The target is a DUF7693 domain-containing protein from Pseudomonadaceae.

Target sequence: MTAVSAREVYQLFRDVALEQKVLRLDSGACWDAVDTGAVHVCIDAHRIVLFKEAGELHHCLGCELDDGRVVGQEAWNSPGTDPLELLSVWERAQLLKALQA

Starting minibinder sequence: SPGELFTYDQVWDLAEEYLPEYAALQFFRLVKQAVGDDPNRLVSQAELEEYYGRLPEYMAEVEREYRQ

The two are predicted to dock like this:
């Protein structure tokens, strides 16, 4: 089983931004209700943990893909390697729109 | 050729072929920031060469931001 790459996770976020995949928060969660902390979402069957800091989408804590592969934030500890940092300004705005829906 | 056009996926594939993984990620980030967000935009060879020339400075800037 190969390691989960930042490219794979970025592609999930891009698919949400292009409305090709659906993002939903875990049951009962509301993006605007969390000021700082972990936010658990699903993109299709993939489970992702995002970190919100002071109202802003800050970094990716990790994910479990639908094939059972798991990656935590330690996989992207180097500068510029977090999948959220690979998003353009527009892609990030679209992802936030989906989170706030 | 300088007129050859690439999709974003092809740009990433090229970057991974010629650069270490970390540098390839940073190159893709740089390209996305420089060319914008049109999902149908193609990137020319000439543009890629220009962005490759900017890569060392871009990576130094990224590292400075992380060190604060």
């Amino acid at each position: 089983m190969t390691a989960v790459s930042a490219r794979e996770v970025y592609q999930l976020f891009r698919d949400v931004a292009l409305e090709q995949k659906v993002l939903r928060l875990d049951s009962g969660a509301c993006w605007d209700a969390v000021d700082t902390g972990a936010v658990h979402v699903c993109i299709d069957a993939h489970r992702i943990v995002l970190f919100k800091e002071a109202g802003e989408l800050h970094h990716c804590l990790g994910c479990e893909l639908d094939d059972g592969r798991v990656v935590g934030q330690e996989a992207w500890n180097s500068p510029g390697t977090d999948p959220l940092e690979l998003l353009s300004v527009w892609e990030r705005a679209q992802l936030l729109k989906a989170l706030q829906a | 050729s300088p007129g050859e056009l690439f999709t974003y996926d092809q740009v990433w594939d090229l970057a991974e072929e010629y650069l270490p993984e970390y540098a390839a990620l940073q190159f893709f980030r740089l390209v996305k920031q420089a060319v914008g967000d049109d999902p149908n935009r193609l990137v020319s060879q000439a543009e890629l060469e220009e962005y490759y020339g900017r890569l060392p400075e871009y990576m130094a800037e990224v590292e400075r931001e992380y060190r604060q």

All structures and binding effects described here are computed predictions, and none has been measured in an experiment.

The first candidate makes the mutations p.Gln26Glu and p.Val62Ile in the starting binder. All told, it is predicted to bind more weakly. Binder Gln26, on helix 2, hydrogen-bonds to the backbone of target Pro79 and Gly80, while Val62, on helix 3, only grazes that proline. The candidate has no reliable pose, so its contacts are unknown. Glutamate cannot donate a side-chain hydrogen bond, and its charge may sit poorly beside backbone carbonyls. The starting design remains the incumbent.

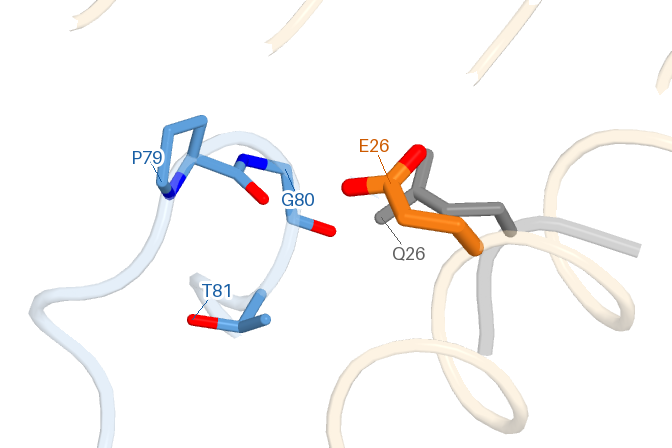
Binder p.Gln26Glu is shown with the old side chain in gray, the new one in orange, and target Pro79, Gly80 and Thr81 in blue. Only one of the repeated predictions is pictured each time, with dashes for its possible hydrogen bonds; some don't hold up in repeat predictions, and the text doesn't count them.

The next candidate pairs p.Leu25Lys with p.Asp37Asn. In terms of predicted binding, it is a step backward from the incumbent. Binder Leu25, on helix 2, rests against target Thr81 and Leu86. In a binder loop, Asp37 hydrogen-bonds to target Ser88 and the backbone of Trp90. No dependable complex emerges, possibly because one mutation puts charge on a largely nonpolar patch while the other removes it from a hydrogen-bond acceptor.

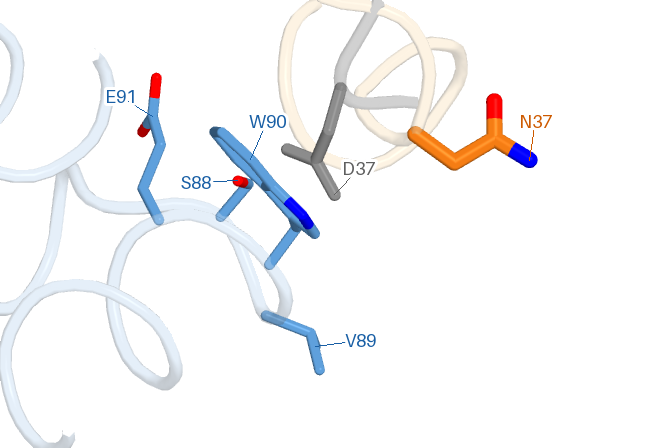
Binder p.Asp37Asn is overlaid on the incumbent's pose, beside target Ser88, Val89 and Trp90.

With p.Trp12Tyr and p.Tyr66His, the modelled complex seems more loosely bound. Binder Trp12, on helix 1, lies against target Arg7, Tyr10 and Leu86, and binder Tyr66, on helix 3, covers target Pro79. Both replacements are smaller aromatics, but the candidate's placement is too uncertain to show which, if either, fits badly.

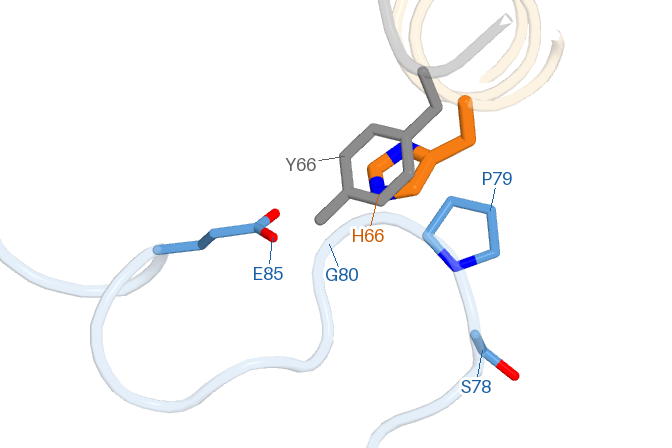
Binder p.Tyr66His is drawn with target Ser78, Pro79 and Gly80.

For p.Arg29Trp with p.Tyr66Met, the predicted direction of binding is downward. Binder Arg29, on helix 2, runs along target Gly80 and Leu86 and hydrogen-bonds to the backbone of Glu85. A rigid indole may be unable to copy that reach, and methionine takes away the ring facing target Pro79. Without a trustworthy pose, both explanations are tentative.

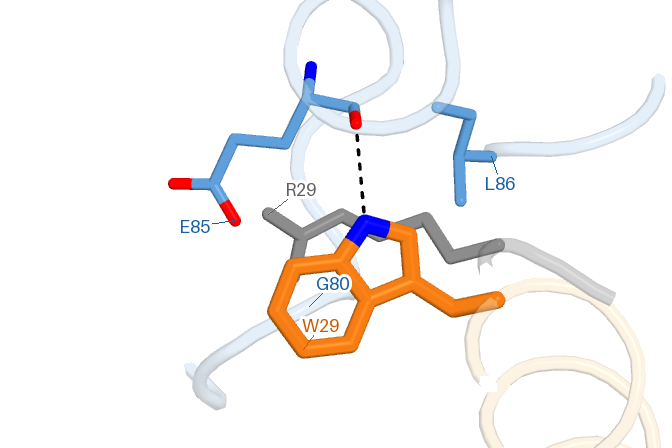
Binder p.Arg29Trp appears beside target Gly80, Glu85 and Leu86.

If p.Asp13Glu and p.Lys32Asn are made together, binding is expected to stay about the same. On binder helix 1, Asp13 forms a salt bridge with target Arg7 that Glu13 does not keep. On helix 2, binder Lys32 hydrogen-bonds to target Tyr10 and pairs with Glu91, but lies near the like charge of target Arg14. Its replacement, Asn32, touches target Ser88 and hydrogen-bonds to Glu91 and the Leu86 backbone.

Elsewhere, binder Tyr8 gains packing on target Arg14, while binder Asp9, Arg29 and Asp37 give up some contact. Gains and losses may cancel, and the incumbent stays.

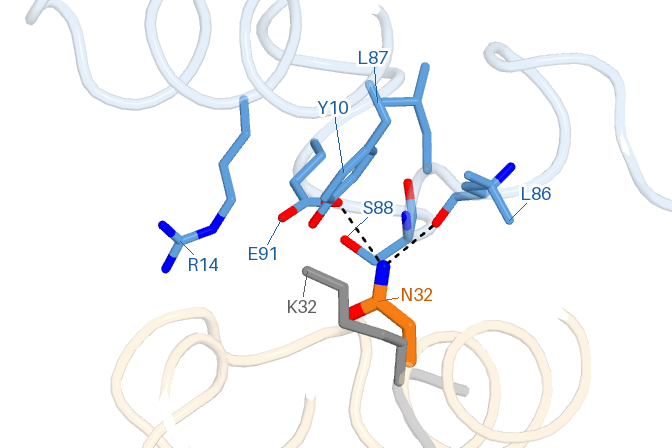
Binder p.Lys32Asn is shown among target Tyr10, Arg14, Leu86, Ser88 and Glu91.

The candidate carrying p.Tyr22Glu and p.Tyr66Arg shows reduced binding in the prediction. Binder Tyr22, on helix 2, lies across target Ser78, Pro79 and Thr81 and hydrogen-bonds to the proline's backbone. Binder Tyr66 meets the same proline. No convincing pose is found. Aromatic faces stack well on proline, so trading both for flexible, charged chains plausibly leaves this target loop poorly held.

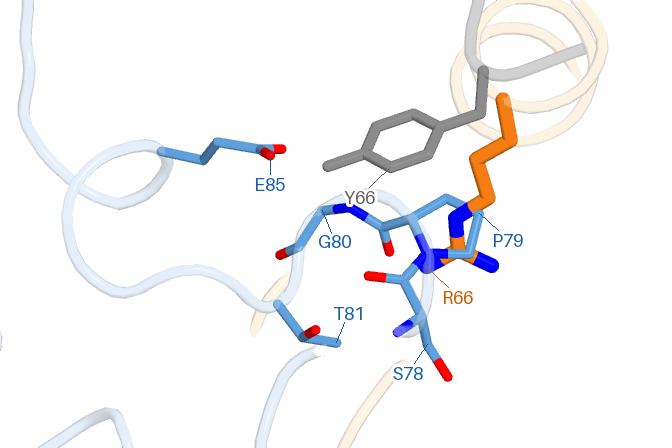
Binder p.Tyr66Arg is superimposed on the incumbent's pose, near target Pro79, Gly80 and Glu85.

Another candidate combines p.Asp9Gln and p.Gln26Ser. On balance, it is computed to bind more weakly. Binder Asp9, on helix 1, engages target Arg7 through a salt bridge and a backbone hydrogen bond. Glutamine lacks the charge for that bridge, and serine may be too short to reach the target backbone as binder Gln26 does. The new contacts cannot be reliably assigned.

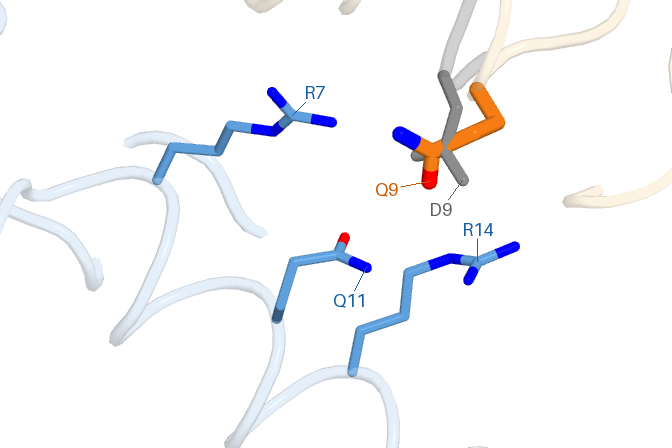
Binder p.Asp9Gln is drawn with target Arg7, Gln11 and Arg14.

In terms of modelled binding, p.Asp13Glu with p.Asp37Met falls behind the incumbent. The candidate has no well-defined pose, but methionine is a poor substitute for the carboxylate of binder Asp37, which hydrogen-bonds to the target at Ser88 and Trp90. Since p.Asp13Glu also appears in the roughly neutral candidate, suspicion leans toward position 37, although neither mutation is tested alone.

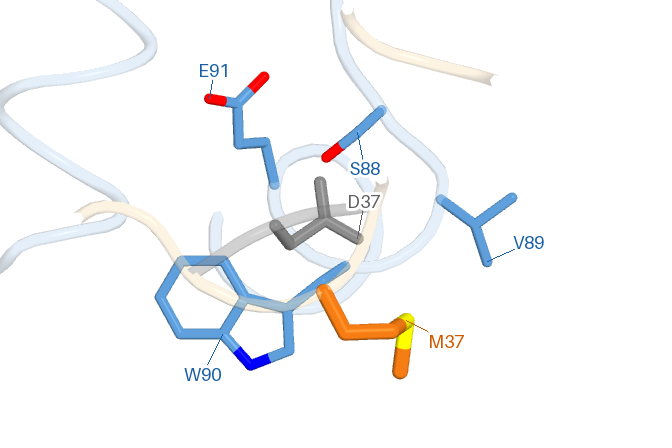
Binder p.Asp37Met is placed on the incumbent's pose, alongside target Ser88, Val89 and Trp90.

With p.Tyr8Phe and p.Tyr66His, the predicted complex seems more tightly bound. Binder residue 8, on helix 1, only brushes target Arg14 before and after, and binder His66 rests on target Pro79 as the tyrosine does. The new interaction is a salt bridge from binder Asp9 to target Arg14, perhaps helped by removing the neighbouring hydroxyl. Histidine at 66 is evidently tolerated here, which suggests that the earlier loss involves its partner, p.Trp12Tyr. This candidate becomes the incumbent.

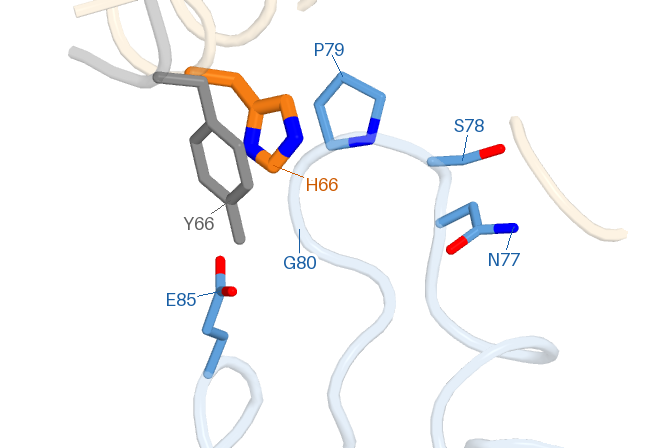
Binder p.Tyr66His appears with target Asn77, Ser78, Pro79 and Gly80.

For p.Trp12Phe with p.Gln26Leu, computed binding moves upward. Binder Phe12 keeps the tryptophan's contact with target Arg7, though not those with Tyr10 and Leu86. Binder Leu26 exchanges a hydrogen bond to the target Pro79 backbone for packing against Gly80, whose lack of a side chain lets a nonpolar group approach closely.

Binder Glu16, Tyr22 and Leu25 also gain packing on target Arg7, Pro79 and Ala6, respectively, so the helices may be seating better. Both mutations are carried forward.

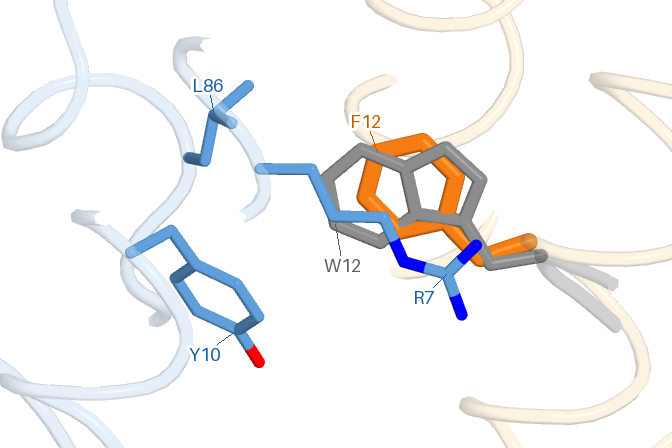
Binder p.Trp12Phe is shown against target Arg7, Tyr10 and Leu86.

If p.Glu16Gln and p.Leu26Ile are added, binding is predicted to be severely compromised. On binder helix 1, Glu16 lies against target Arg7 and forms a salt bridge with it, whereas Gln16 offers only a hydrogen bond. Binder Ile26 still meets target Gly80, but binder Leu25 and Arg29 come away from target Leu86, and that arginine also stops packing on the glycine. The lost charge, the branching of isoleucine close to the backbone, or both may be responsible. Neither mutation is kept.

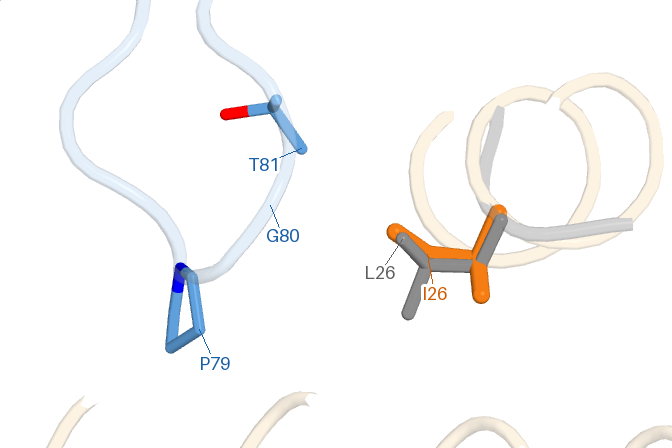
Binder p.Leu26Ile is drawn beside target Pro79, Gly80 and Thr81.

The candidate with p.Leu25Thr and p.Tyr51Phe shows greatly improved predicted binding. Binder Thr25 keeps the leucine's contacts with target Thr81 and Leu86 but no longer reaches Ala6. Binder residue 51, on helix 3, has no lasting contact with the target in either form. Binder Phe28 now meets target Leu86, while binder Lys32 loses packing on target Ser88.

The smaller threonine may make room for Phe28, and residue 51 may act through the binder's own fold, but the contacts do not explain so large a gain. This is the new incumbent.

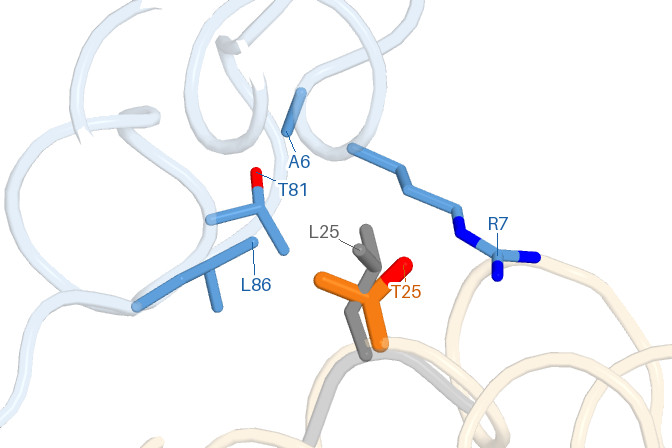
Binder p.Leu25Thr appears among target Ala6, Arg7, Thr81 and Leu86.

Next come p.Gly3Asn and p.Leu26Gln. Taken together, they are predicted to make binding far weaker. Binder residue 3, in a loop, makes no stable target contact either way. Binder Gln26 regains its hydrogen bond to the target Pro79 backbone in place of packing on Gly80. Binder Phe28 leaves target Leu86, and binder Arg29 and Asp37 lose hydrogen bonds to the target backbone at Gly80 and Trp90. Leucine at 26 may therefore support the wider interface, though an effect of position 3 cannot be excluded.

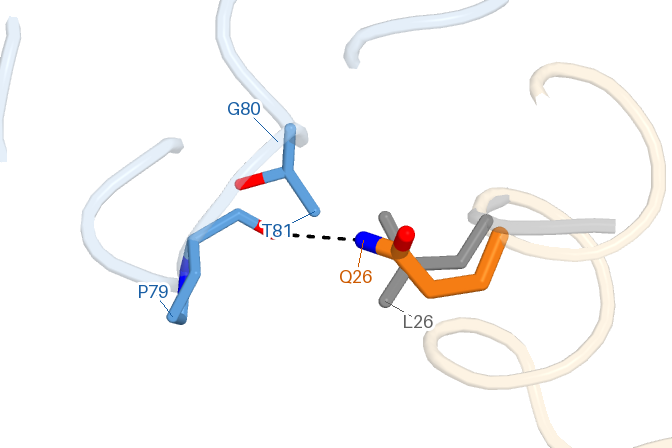
Binder p.Leu26Gln is shown next to target Pro79, Gly80 and Thr81.

In terms of expected binding, p.Leu26Glu with p.Asp38Asn is a long step backward from the incumbent. Binder Leu26 covers target Gly80, whereas binder loop residue Asp38 has no persistent target contact. The candidate cannot be placed with confidence. As in the first candidate, a carboxylate beside the target loop's backbone is a plausible cause, but it again comes with a second mutation.

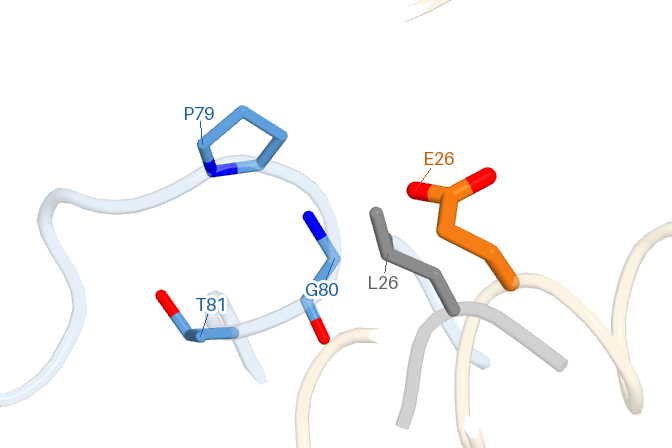
Binder p.Leu26Glu is drawn with target Pro79, Gly80 and Thr81.

With p.Phe12Leu and p.His66Phe, the computed complex seems much more loosely bound. In the current incumbent, binder Phe12 spans target Arg7 and Leu86, whereas the leucine touches Arg7 and Gln11. Binder Phe66 stays on target Pro79. Binder Asp9 loses its backbone hydrogen bond to target Arg7, although binder Asp37 gains a hydrogen bond to target Ser88. Losing the ring that reaches the target's Leu86 is the more visible explanation, but the two mutations are not separated.

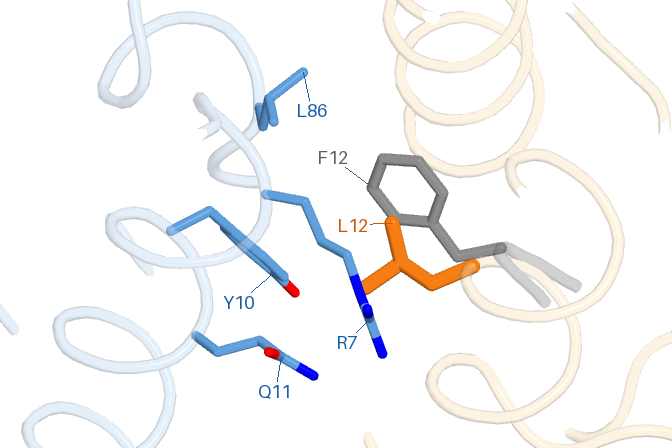
Binder p.Phe12Leu appears beside target Arg7, Tyr10, Gln11 and Leu86.

For p.Asp9Tyr with p.Phe28Leu, predicted binding moves sharply downward. Binder Asp9 forms the salt bridge with target Arg14, and binder Phe28, on helix 2, lies against target Tyr10 and Leu86. No credible pose results. The candidate removes both a charge partner and a broad aromatic surface, and either loss could matter, so the cause stays open. The incumbent stands.

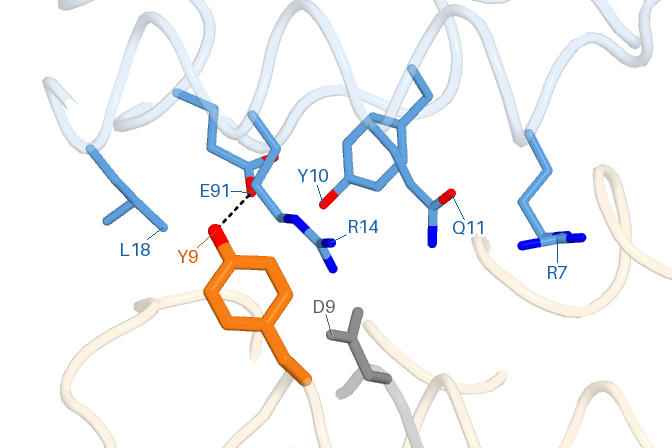
Binder p.Asp9Tyr is shown with target Arg7, Tyr10, Gln11 and Arg14.

The best design overall carries p.Tyr8Phe, p.Trp12Phe, p.Leu25Thr, p.Gln26Leu, p.Tyr51Phe and p.Tyr66His, and is predicted to bind far better than the starting design, with a confidently modelled interface.

Final sequence: SPGELFTFDQVFDLAEEYLPEYAATLFFRLVKQAVGDDPNRLVSQAELEEFYGRLPEYMAEVEREHRQ

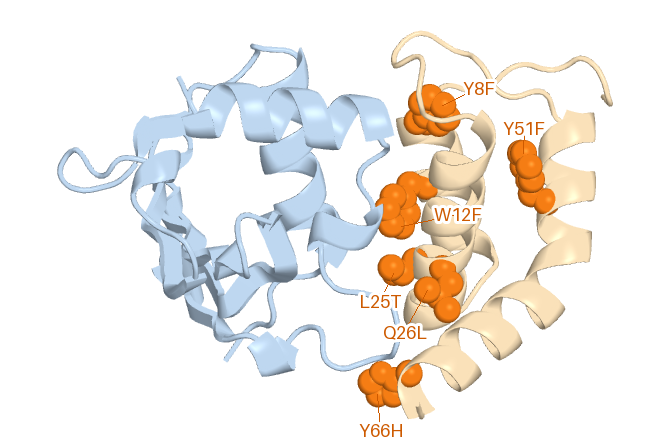
The whole final complex is shown with the target in pale blue, the binder in pale orange, and side chains that differ from the start as orange spheres.

Against this target, the predictions favor an acidic face on binder helix 1, with Asp13 and Glu16 pairing with target Arg7 and binder Asp9 with target Arg14. They also favor close packing around target Leu86, supplied by binder Phe12, Phe28, Arg29 and a compact Thr25. The target loop from Ser78 to Thr81 suits rings at binder positions 22 and 66, against its proline, and leucine at 26, against its glycine. Farther along, binder Arg29 and Lys32 pair with target Glu85 and Glu91, and binder Asp37 accepts hydrogen bonds from the target backbone at Val89 and Trp90. Phenylalanines at binder positions 8 and 51 accompany gains with little or no direct contact.

The predictions disfavor candidates that remove the acid at binder position 9, 16 or 37, or the aromatic ring at 12, 22, 28 or 66. The same goes for tyrosine at 12, lysine at 25, tryptophan at 29, and isoleucine or the polar residues tried at 26. Because every candidate changes two residues, these preferences are inferred from pairs, and the best supported is the recurring one for leucine at binder position 26.